The starting design is a helical minibinder of 87 residues, and its predicted structure leaves open where it sits on its target, an RND transporter from Hyphomicrobiales (possibly just one domain of it). Every structure and binding effect described here is a computational prediction, not a measurement.

Target sequence: MNGQLSVVRIDTGRAPSAPSQSSAQPAAANLPTVSGTVEKVDTGAGKITLDHGAIPNLNMDAMTMVFRAQDPAILKGVKAGDKVQFQADRVNGQISVISIRKAR

Starting binder sequence: MPPFPIKFDKGGFLAVRSTSKAIVEDALKAGKSKDEIMKLLRKALEKGMGKTEKGQIAVDAFLTFLELKDEINEKAVEDVVERLMKQ

The two are predicted to dock like this:
Amino acid sequence: MNGQLSVVRIDTGRAPSAPSQSSAQPAAANLPTVSGTVEKVDTGAGKITLDHGAIPNLNMDAMTMVFRAQDPAILKGVKAGDKVQFQADRVNGQISVISIRKAR
Amino acid sequence: MPPFPIKFDKGGFLAVRSTSKAIVEDALKAGKSKDEIMKLLRKALEKGMGKTEKGQIAVDAFLTFLELKDEINEKAVEDVVERLMKQ
């Protein structure tokens, strides 16, 4: 008789999907990383003076200037003479360090 | 004054503004005089931006116009930077 029933076994094999690497990144994830040397830190005022390389997202040449830190906690443990890598952006009209870490 | 405009890039004036506002804020809290503030600004800006001829010209122009302001405060810094960016 003409009953065309096809039963296809659905493959239940689990391909391991690598865990997503899509953990939310801070806004700094889209900013270039810039190298610099710390000249001065004022953690209480949330300011840091950096002698830094060019900052492409700000169209800024290598120079020494003062940055704000919207979160002063990122300046913890950073001191004058440290070599650092950081990201900077304009925040509420102010040039701010978004993230910073010591380099060697 | 020269008849030709002095041109400086936008990123440089953003750096002048950021450094100058920070210094002026601290200096005013410390009760520093206009002369003391102008000295602090020149020292910091020349150190940070005087490494190039372009930067030195911009620092000199900024300080020249800033000194003409009656009060040296963050608004005065903003006004001078904005004026220079329009040249």
């Amino acid at each position: 008789m003409n009953g065309q029933l096809s039963v296809v076994r659905i493959d239940t094999g689990r391909a391991p999907s690598a865990p997503s690497q899509s953990s939310a990144q801070p806004a700094a994830a889209n900013l270039p990383t810039v190298s610099g040397t710390v000249e001065k830190v004022d953690t209480g005022a949330g300011k840091i003076t950096l002698d830094h390389g060019a900052i492409p997202n700000l169209n800024m040449d290598a120079m020494t200037m003062v940055f704000r830190a919207q979160d002063p906690a990122i300046l913890k443990g950073v001191k004058a003479g440290d070599k650092v890598q950081f990201q900077a952006d304009r925040v509420n009209g102010q040039i701010s360090v978004i993230s910073i870490r010591k380099a060697r | 004054m020269p008849p030709f405009p002095i041109k400086f890039d936008k990123g440089g004036f953003l750096a002048v503004r950021s450094t100058s506002k920070a210094i002026v804020e601290d200096a005013l809290k410390a009760g520093k005089s206009k002369d003391e503030i102008m000295k602090l600004l020149r020292k910091a800006l020349e150190k940070g931006m005087g490494k190039t001829e372009k930067g030195q010209i911009a620092v000199d122009a900024f300080l020249t116009f800033l000194e003409l302001k009656d009060e040296i405060n963050e608004k005065a810094v903003e006004d001078v930077v904005e004026r220079l960016m329009k040249q």

Each variant is built on and compared with the current lead, initially the starting design. Residues belong to the binder unless identified as the target's.

Glu74 lies in helix 4, with no partner we can assign. Does Glu74Tyr strengthen binding to the target?

Prediction: No, binding gets weaker. With an aromatic ring replacing the acid, the binder's placement is still uncertain, so contacts cannot explain the decline.

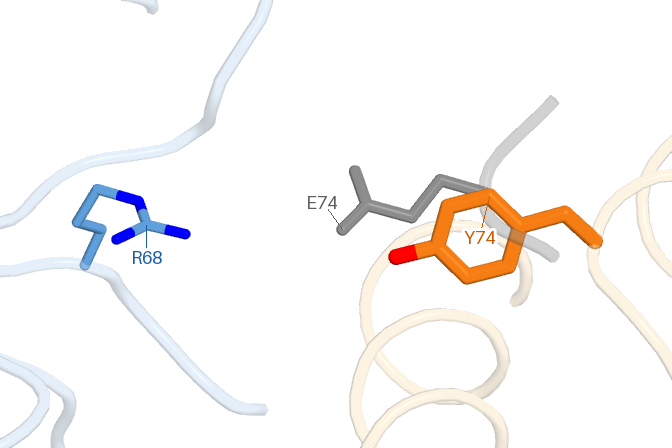
Glu74Tyr beside target Arg68, with the old side chain gray, the new one orange and target residues blue. Throughout, dashed lines are the polar contacts of just the one model drawn; the text goes by what most predictions agree on, which may be fewer bonds.

Leu14 and Ser18, both in helix 1, likewise have no dependable contacts. What is your verdict on Leu14Gln/Ser18Thr: tighter, looser or the same?

Prediction: Looser. The binder again finds no definite position. One mutation adds polarity and the other a branch near the backbone, and we cannot separate their effects.

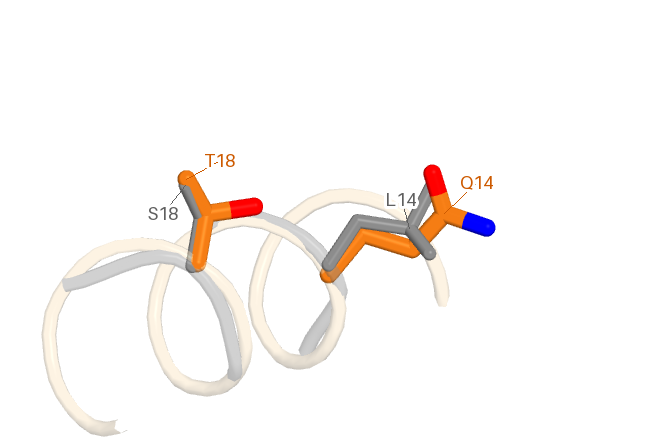
Leu14Gln/Ser18Thr, with the old binder superimposed on the new pose and no target residue close enough to draw.

Lys47Arg exchanges one positive side chain for another in helix 2, where the lysine's partners are uncertain. True or false: this variant and the current lead bind about equally?

Prediction: True, about equally. Arg47 forms a salt bridge with target Glu39. Either side chain can supply that positive charge, which may be why little changes. The starting design remains the lead.

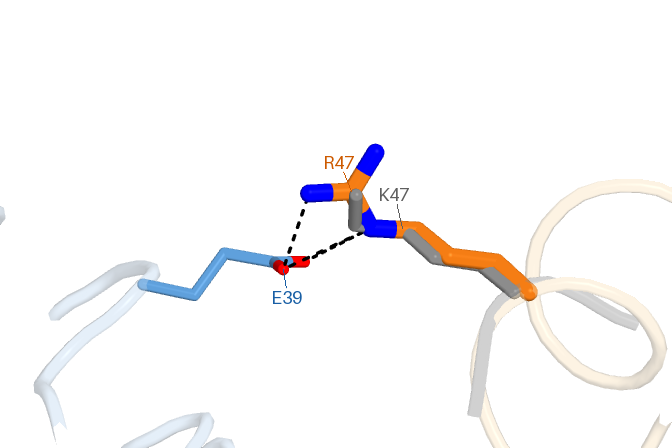
The binder's Lys47Arg mutation with target Glu39.

Gln56 sits in helix 3, with no reliable picture of what it touches. Does Gln56Lys improve binding, or is it a liability?

Prediction: It improves binding greatly, and the variant becomes the current lead. The binder now has a defined position, yet Lys56 makes no consistent contact with the target. The benefit may be indirect, perhaps through the binder's fold or overall charge.

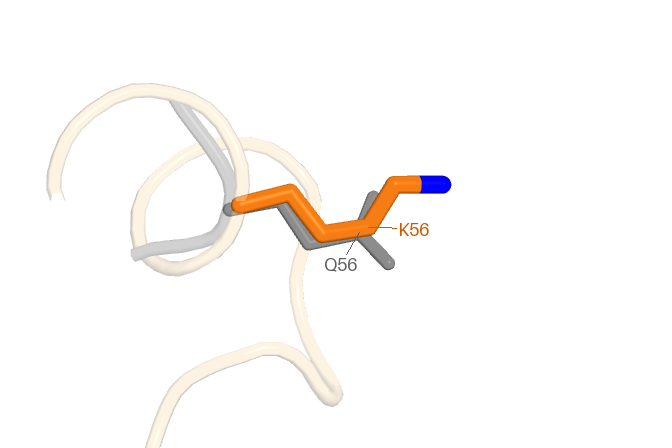
Gln56Lys, with no target residue near enough to show.

In this lead, Asp26 of helix 1 forms a salt bridge with target Lys47 but also lies near the negative target Asp42. Would you expect Asp26Lys to loosen the binder's hold?

Prediction: Yes, it loosens sharply, and the placement becomes unreliable. Reversing the charge probably turns attraction to target Lys47 into repulsion, outweighing any relief near target Asp42.

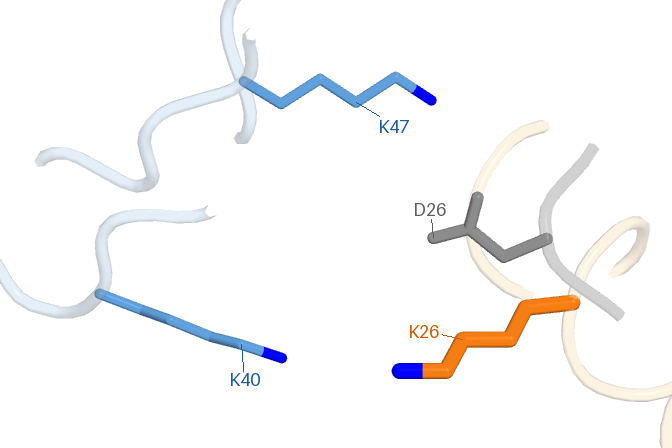
Asp26Lys with target Lys40 and Lys47.

Ala15, in helix 1, nestles against target Met60, Met63 and Met65. Does Ala15Ile make binding stronger?

Prediction: No, binding gets much weaker, and no clear docking remains. Isoleucine suits methionines chemically, but its branched bulk probably exceeds the room available where alanine's methyl group fits.

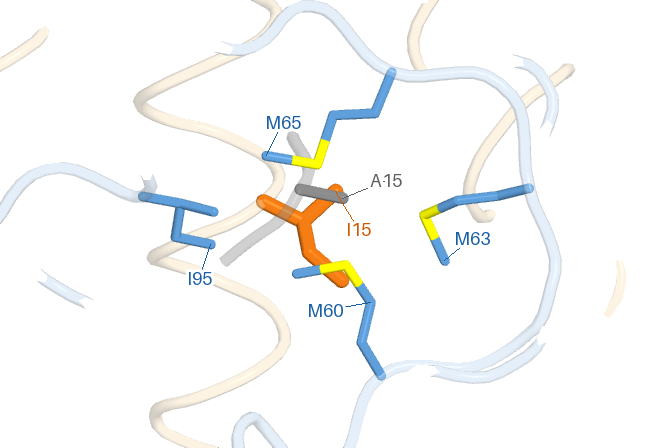
Ala15Ile among target Met60, Met63, Met65 and Ile95.

Next door, Leu14 rests against target Arg90. Is binding with Leu14Tyr tighter, looser or the same?

Prediction: Much looser. The binder loses its defined position. Tyrosine can stack on arginine, but this spot may favor a smaller, wholly nonpolar side chain.

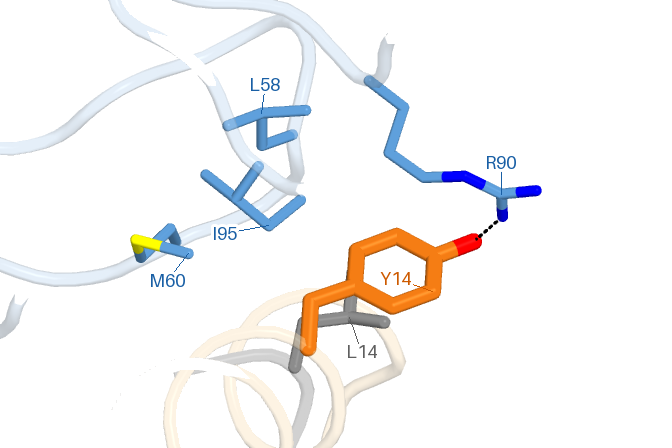
Leu14Tyr with target Leu58, Met60, Arg90 and Ile95.

Gly48, in helix 2, makes a backbone-to-backbone hydrogen bond with Thr64 in a target strand. Suppose we claim that Gly48Lys binds about as well as the current lead. True or false?

Prediction: False; the variant binds far worse, with no settled arrangement on the target. Backbones must come close to hydrogen-bond, and glycine's lack of a side chain probably permits that approach.

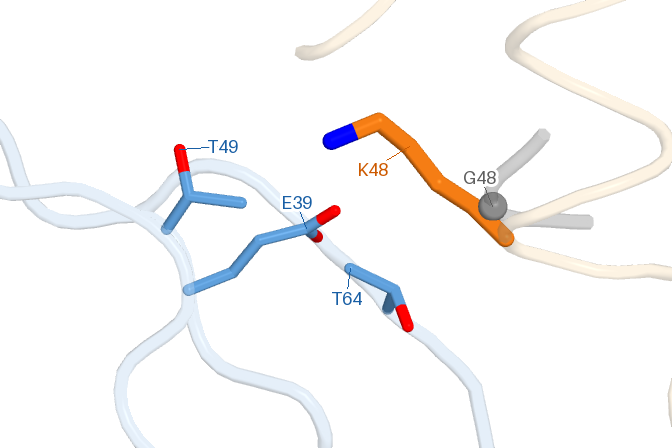
Gly48Lys with target Glu39, Thr49 and Thr64.

Lys10, in helix 1, puts a positive charge near the positive target Arg90. Is the uncharged replacement Lys10Asn an improvement or a liability?

Prediction: It is a serious liability. Asn10 has no lasting target contact, and elsewhere Met49 stops packing against target Met65. Removing an apparent repulsion may shift the binder, or asparagine may support the helix less well than lysine.

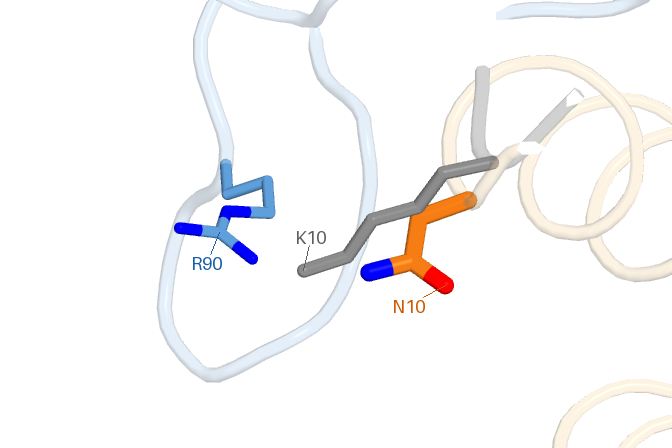
Lys10Asn with target Arg90.

The binder's own Lys47 forms a salt bridge with target Glu39 in the current lead. Would you expect Lys47Phe to loosen the hold?

Prediction: Yes, by a wide margin, leaving the docking uncertain. Phenylalanine cannot form that bridge. Since arginine is tolerated in the starting design, positive charge seems to be what matters here.

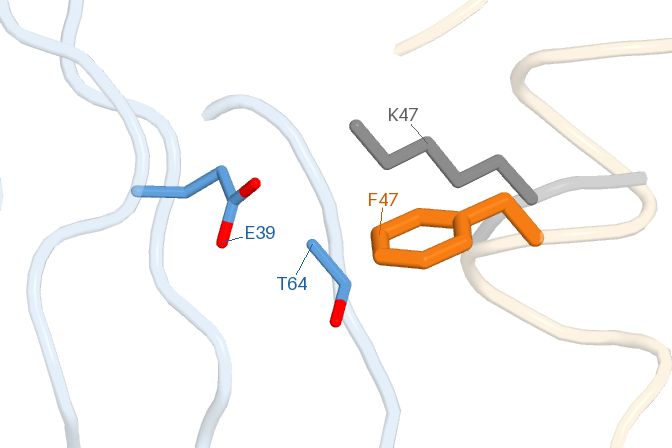
The binder's Lys47Phe mutation with target Glu39 and Thr64.

Ser18 hydrogen-bonds to the backbone of target Val66 and lies against target Ile95. Does Ser18Leu strengthen binding?

Prediction: No, binding is far weaker, and the new contacts cannot be assigned. Leucine removes the hydroxyl and adds bulk, probably losing the hydrogen bond while crowding the target strand.

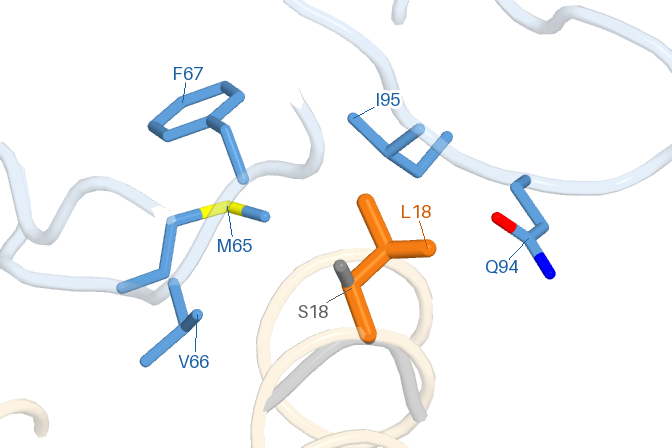
Ser18Leu, overlaid on the earlier design's pose, with target Met65, Val66, Phe67, Gln94 and Ile95.

Ser18Phe/Asp26Trp puts aromatic rings in place of both that serine and the aspartate paired with target Lys47. Your verdict: tighter, looser or the same?

Prediction: Far looser, with no trustworthy placement. Neither ring can reproduce the polar contact it replaces. Both positions are sensitive to single mutations, so either could be responsible.

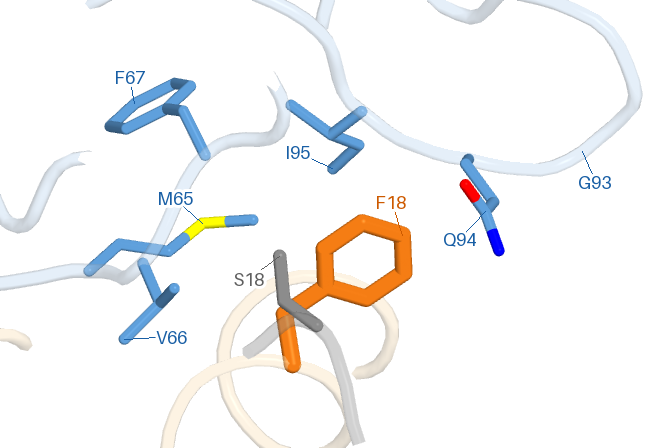
Ser18Phe with target Met65, Val66, Phe67, Gly93, Gln94 and Ile95.

Gly48Thr places a shorter side chain than lysine where the backbone bonds to target Thr64. True or false: this variant binds about as well as the current lead?

Prediction: False; it binds much worse, and its position is unresolved. With both a long side chain and a short branched one disfavored, the site probably needs glycine's small size or backbone freedom.

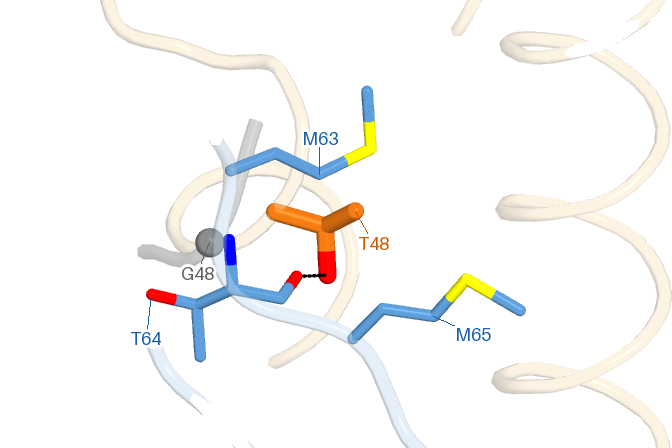
Gly48Thr with target Met63, Thr64 and Met65.

Leu14 touches target Arg90, while Glu25, farther along helix 1, forms salt bridges with target Lys47 and Arg68. Does Leu14Arg/Glu25Asn help binding, or is it a liability?

Prediction: It is a major liability, and the binder no longer docks in a definite way. Arg14 may repel target Arg90, and Asn25 lacks the charge for salt bridges, but this variant cannot tell us which matters more.

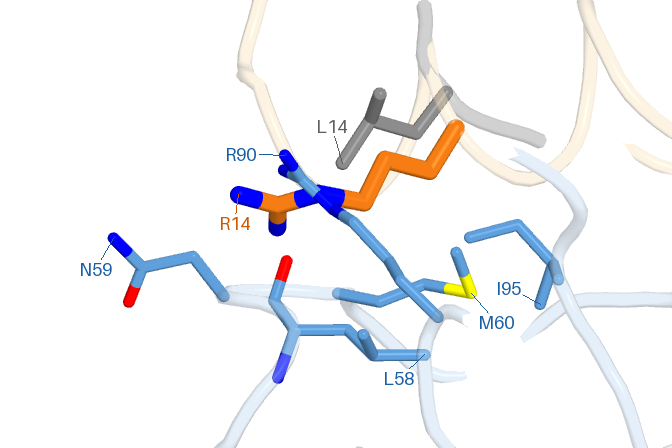
Leu14Arg, overlaid on the earlier design's pose, with target Leu58, Asn59, Met60, Arg90 and Ile95.

Gly12, in helix 1, only grazes target Met63, and Arg83, in helix 4, has no regular target partner. Would you expect Gly12Ile/Arg83Phe to loosen the hold?

Prediction: No, it tightens greatly, and both mutations join Gln56Lys in the current lead. Ile12 still just brushes target Met63, and Phe83 gains no stable target contact. Lys10 and Leu14 lose their contacts with target Arg90, and Ala15 its contact with target Met60. These changes do not readily explain the gain. A steadier binder fold is possible, but neither mutation can take the credit alone.

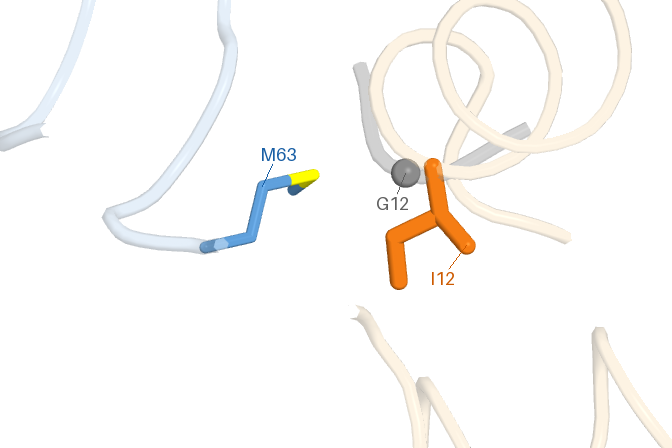
Gly12Ile with target Met63.

Ala15 now rests on target Met65, and the binder's Lys47 still pairs with target Glu39. Does Ala15Val/Lys47Thr strengthen binding?

Prediction: No, binding weakens greatly, and the binder has no clear seat. Valine may crowd the methionine, and threonine gives up the positive charge. Both readings fit the single mutations at these positions, though neither is isolated here.

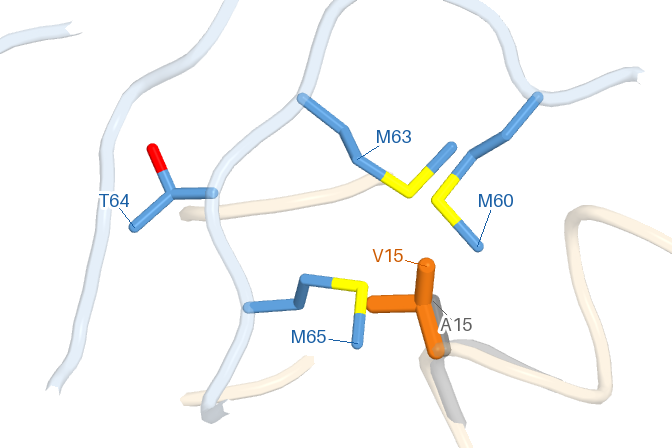
Ala15Val, overlaid on the earlier design's pose, with target Met60, Met63, Thr64 and Met65.

Phe13 lies in helix 1 but makes no persistent contact with the target. How do you judge Phe13Leu: tighter, looser or the same?

Prediction: Tighter, and the mutation is carried into the current lead. Leu13 has no regular target partner either, so contacts offer no explanation. Leucine may fit better within the binder itself.

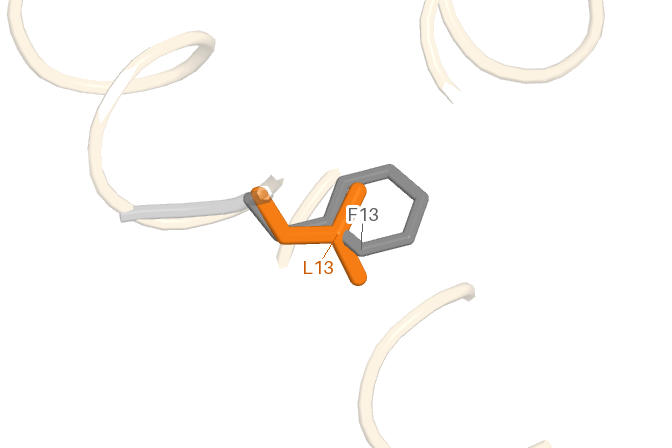
Phe13Leu, with no target residue within drawing distance.

Ala22, in helix 1, lies against target Lys47 and Val66. The claim is that Ala22Glu and the current lead bind about equally. True or false?

Prediction: False; the variant binds far worse. Glu22 touches the same residues without forming a salt bridge to target Lys47, and Asp26 is no longer close to target Asp42. Squeezing a larger, charged group into this snug spot probably costs hydration and nudges the helix.

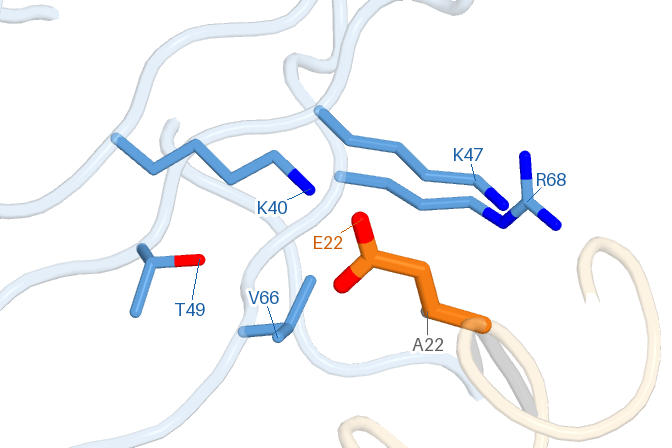
Ala22Glu with target Lys40, Lys47, Thr49, Val66 and Arg68.

The best design overall is Gly12Ile/Phe13Leu/Gln56Lys/Arg83Phe. It is predicted to bind far better than the starting design, with a confidently modelled interface.

Its sequence: MPPFPIKFDKGILLAVRSTSKAIVEDALKAGKSKDEIMKLLRKALEKGMGKTEKGKIAVDAFLTFLELKDEINEKAVEDVVEFLMKQ

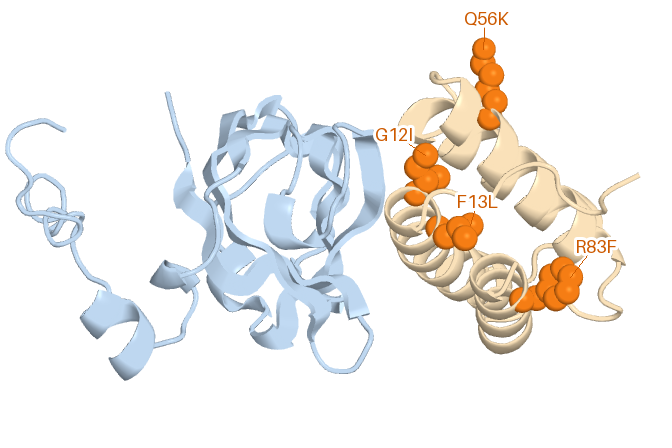
The whole final complex, with the target pale blue, the binder pale orange and side chains that differ from the start as orange spheres.

So what does this target want from a binder? The predictions favor a helix laid closely against its strands, with small residues at the closest points: Ala15 against target Met65, Ala22 against target Lys47 and Val66, and Ser18 hydrogen-bonded to the backbone of target Val66. Thr19 also bonds to that backbone, Arg17 bonds to the backbone of target Gly93, and the nonpolar Leu14 now meets target Ile95. In helix 2, glycine is favored at position 48 for its backbone bond to target Thr64, while Met49 leans on target Met63.

Around this center, the predictions favor complementary charges: Glu25 with target Lys47 and Arg68, Asp26 with target Lys47, and a positive residue at binder position 47 with target Glu39. Lys54 also pairs with target Asp61, although no variant tests it, or positions 17, 19 and 49. Outside the main contacts, Lys56, Leu13 and the Ile12/Phe83 pair are favored, probably for indirect reasons.

The predictions argue against added bulk at positions 15, 18, 22 and 48, tyrosine at 14, and removing or reversing the charges that form salt bridges. They also favor keeping Lys10 over asparagine, a reminder that removing a like charge near the target need not help.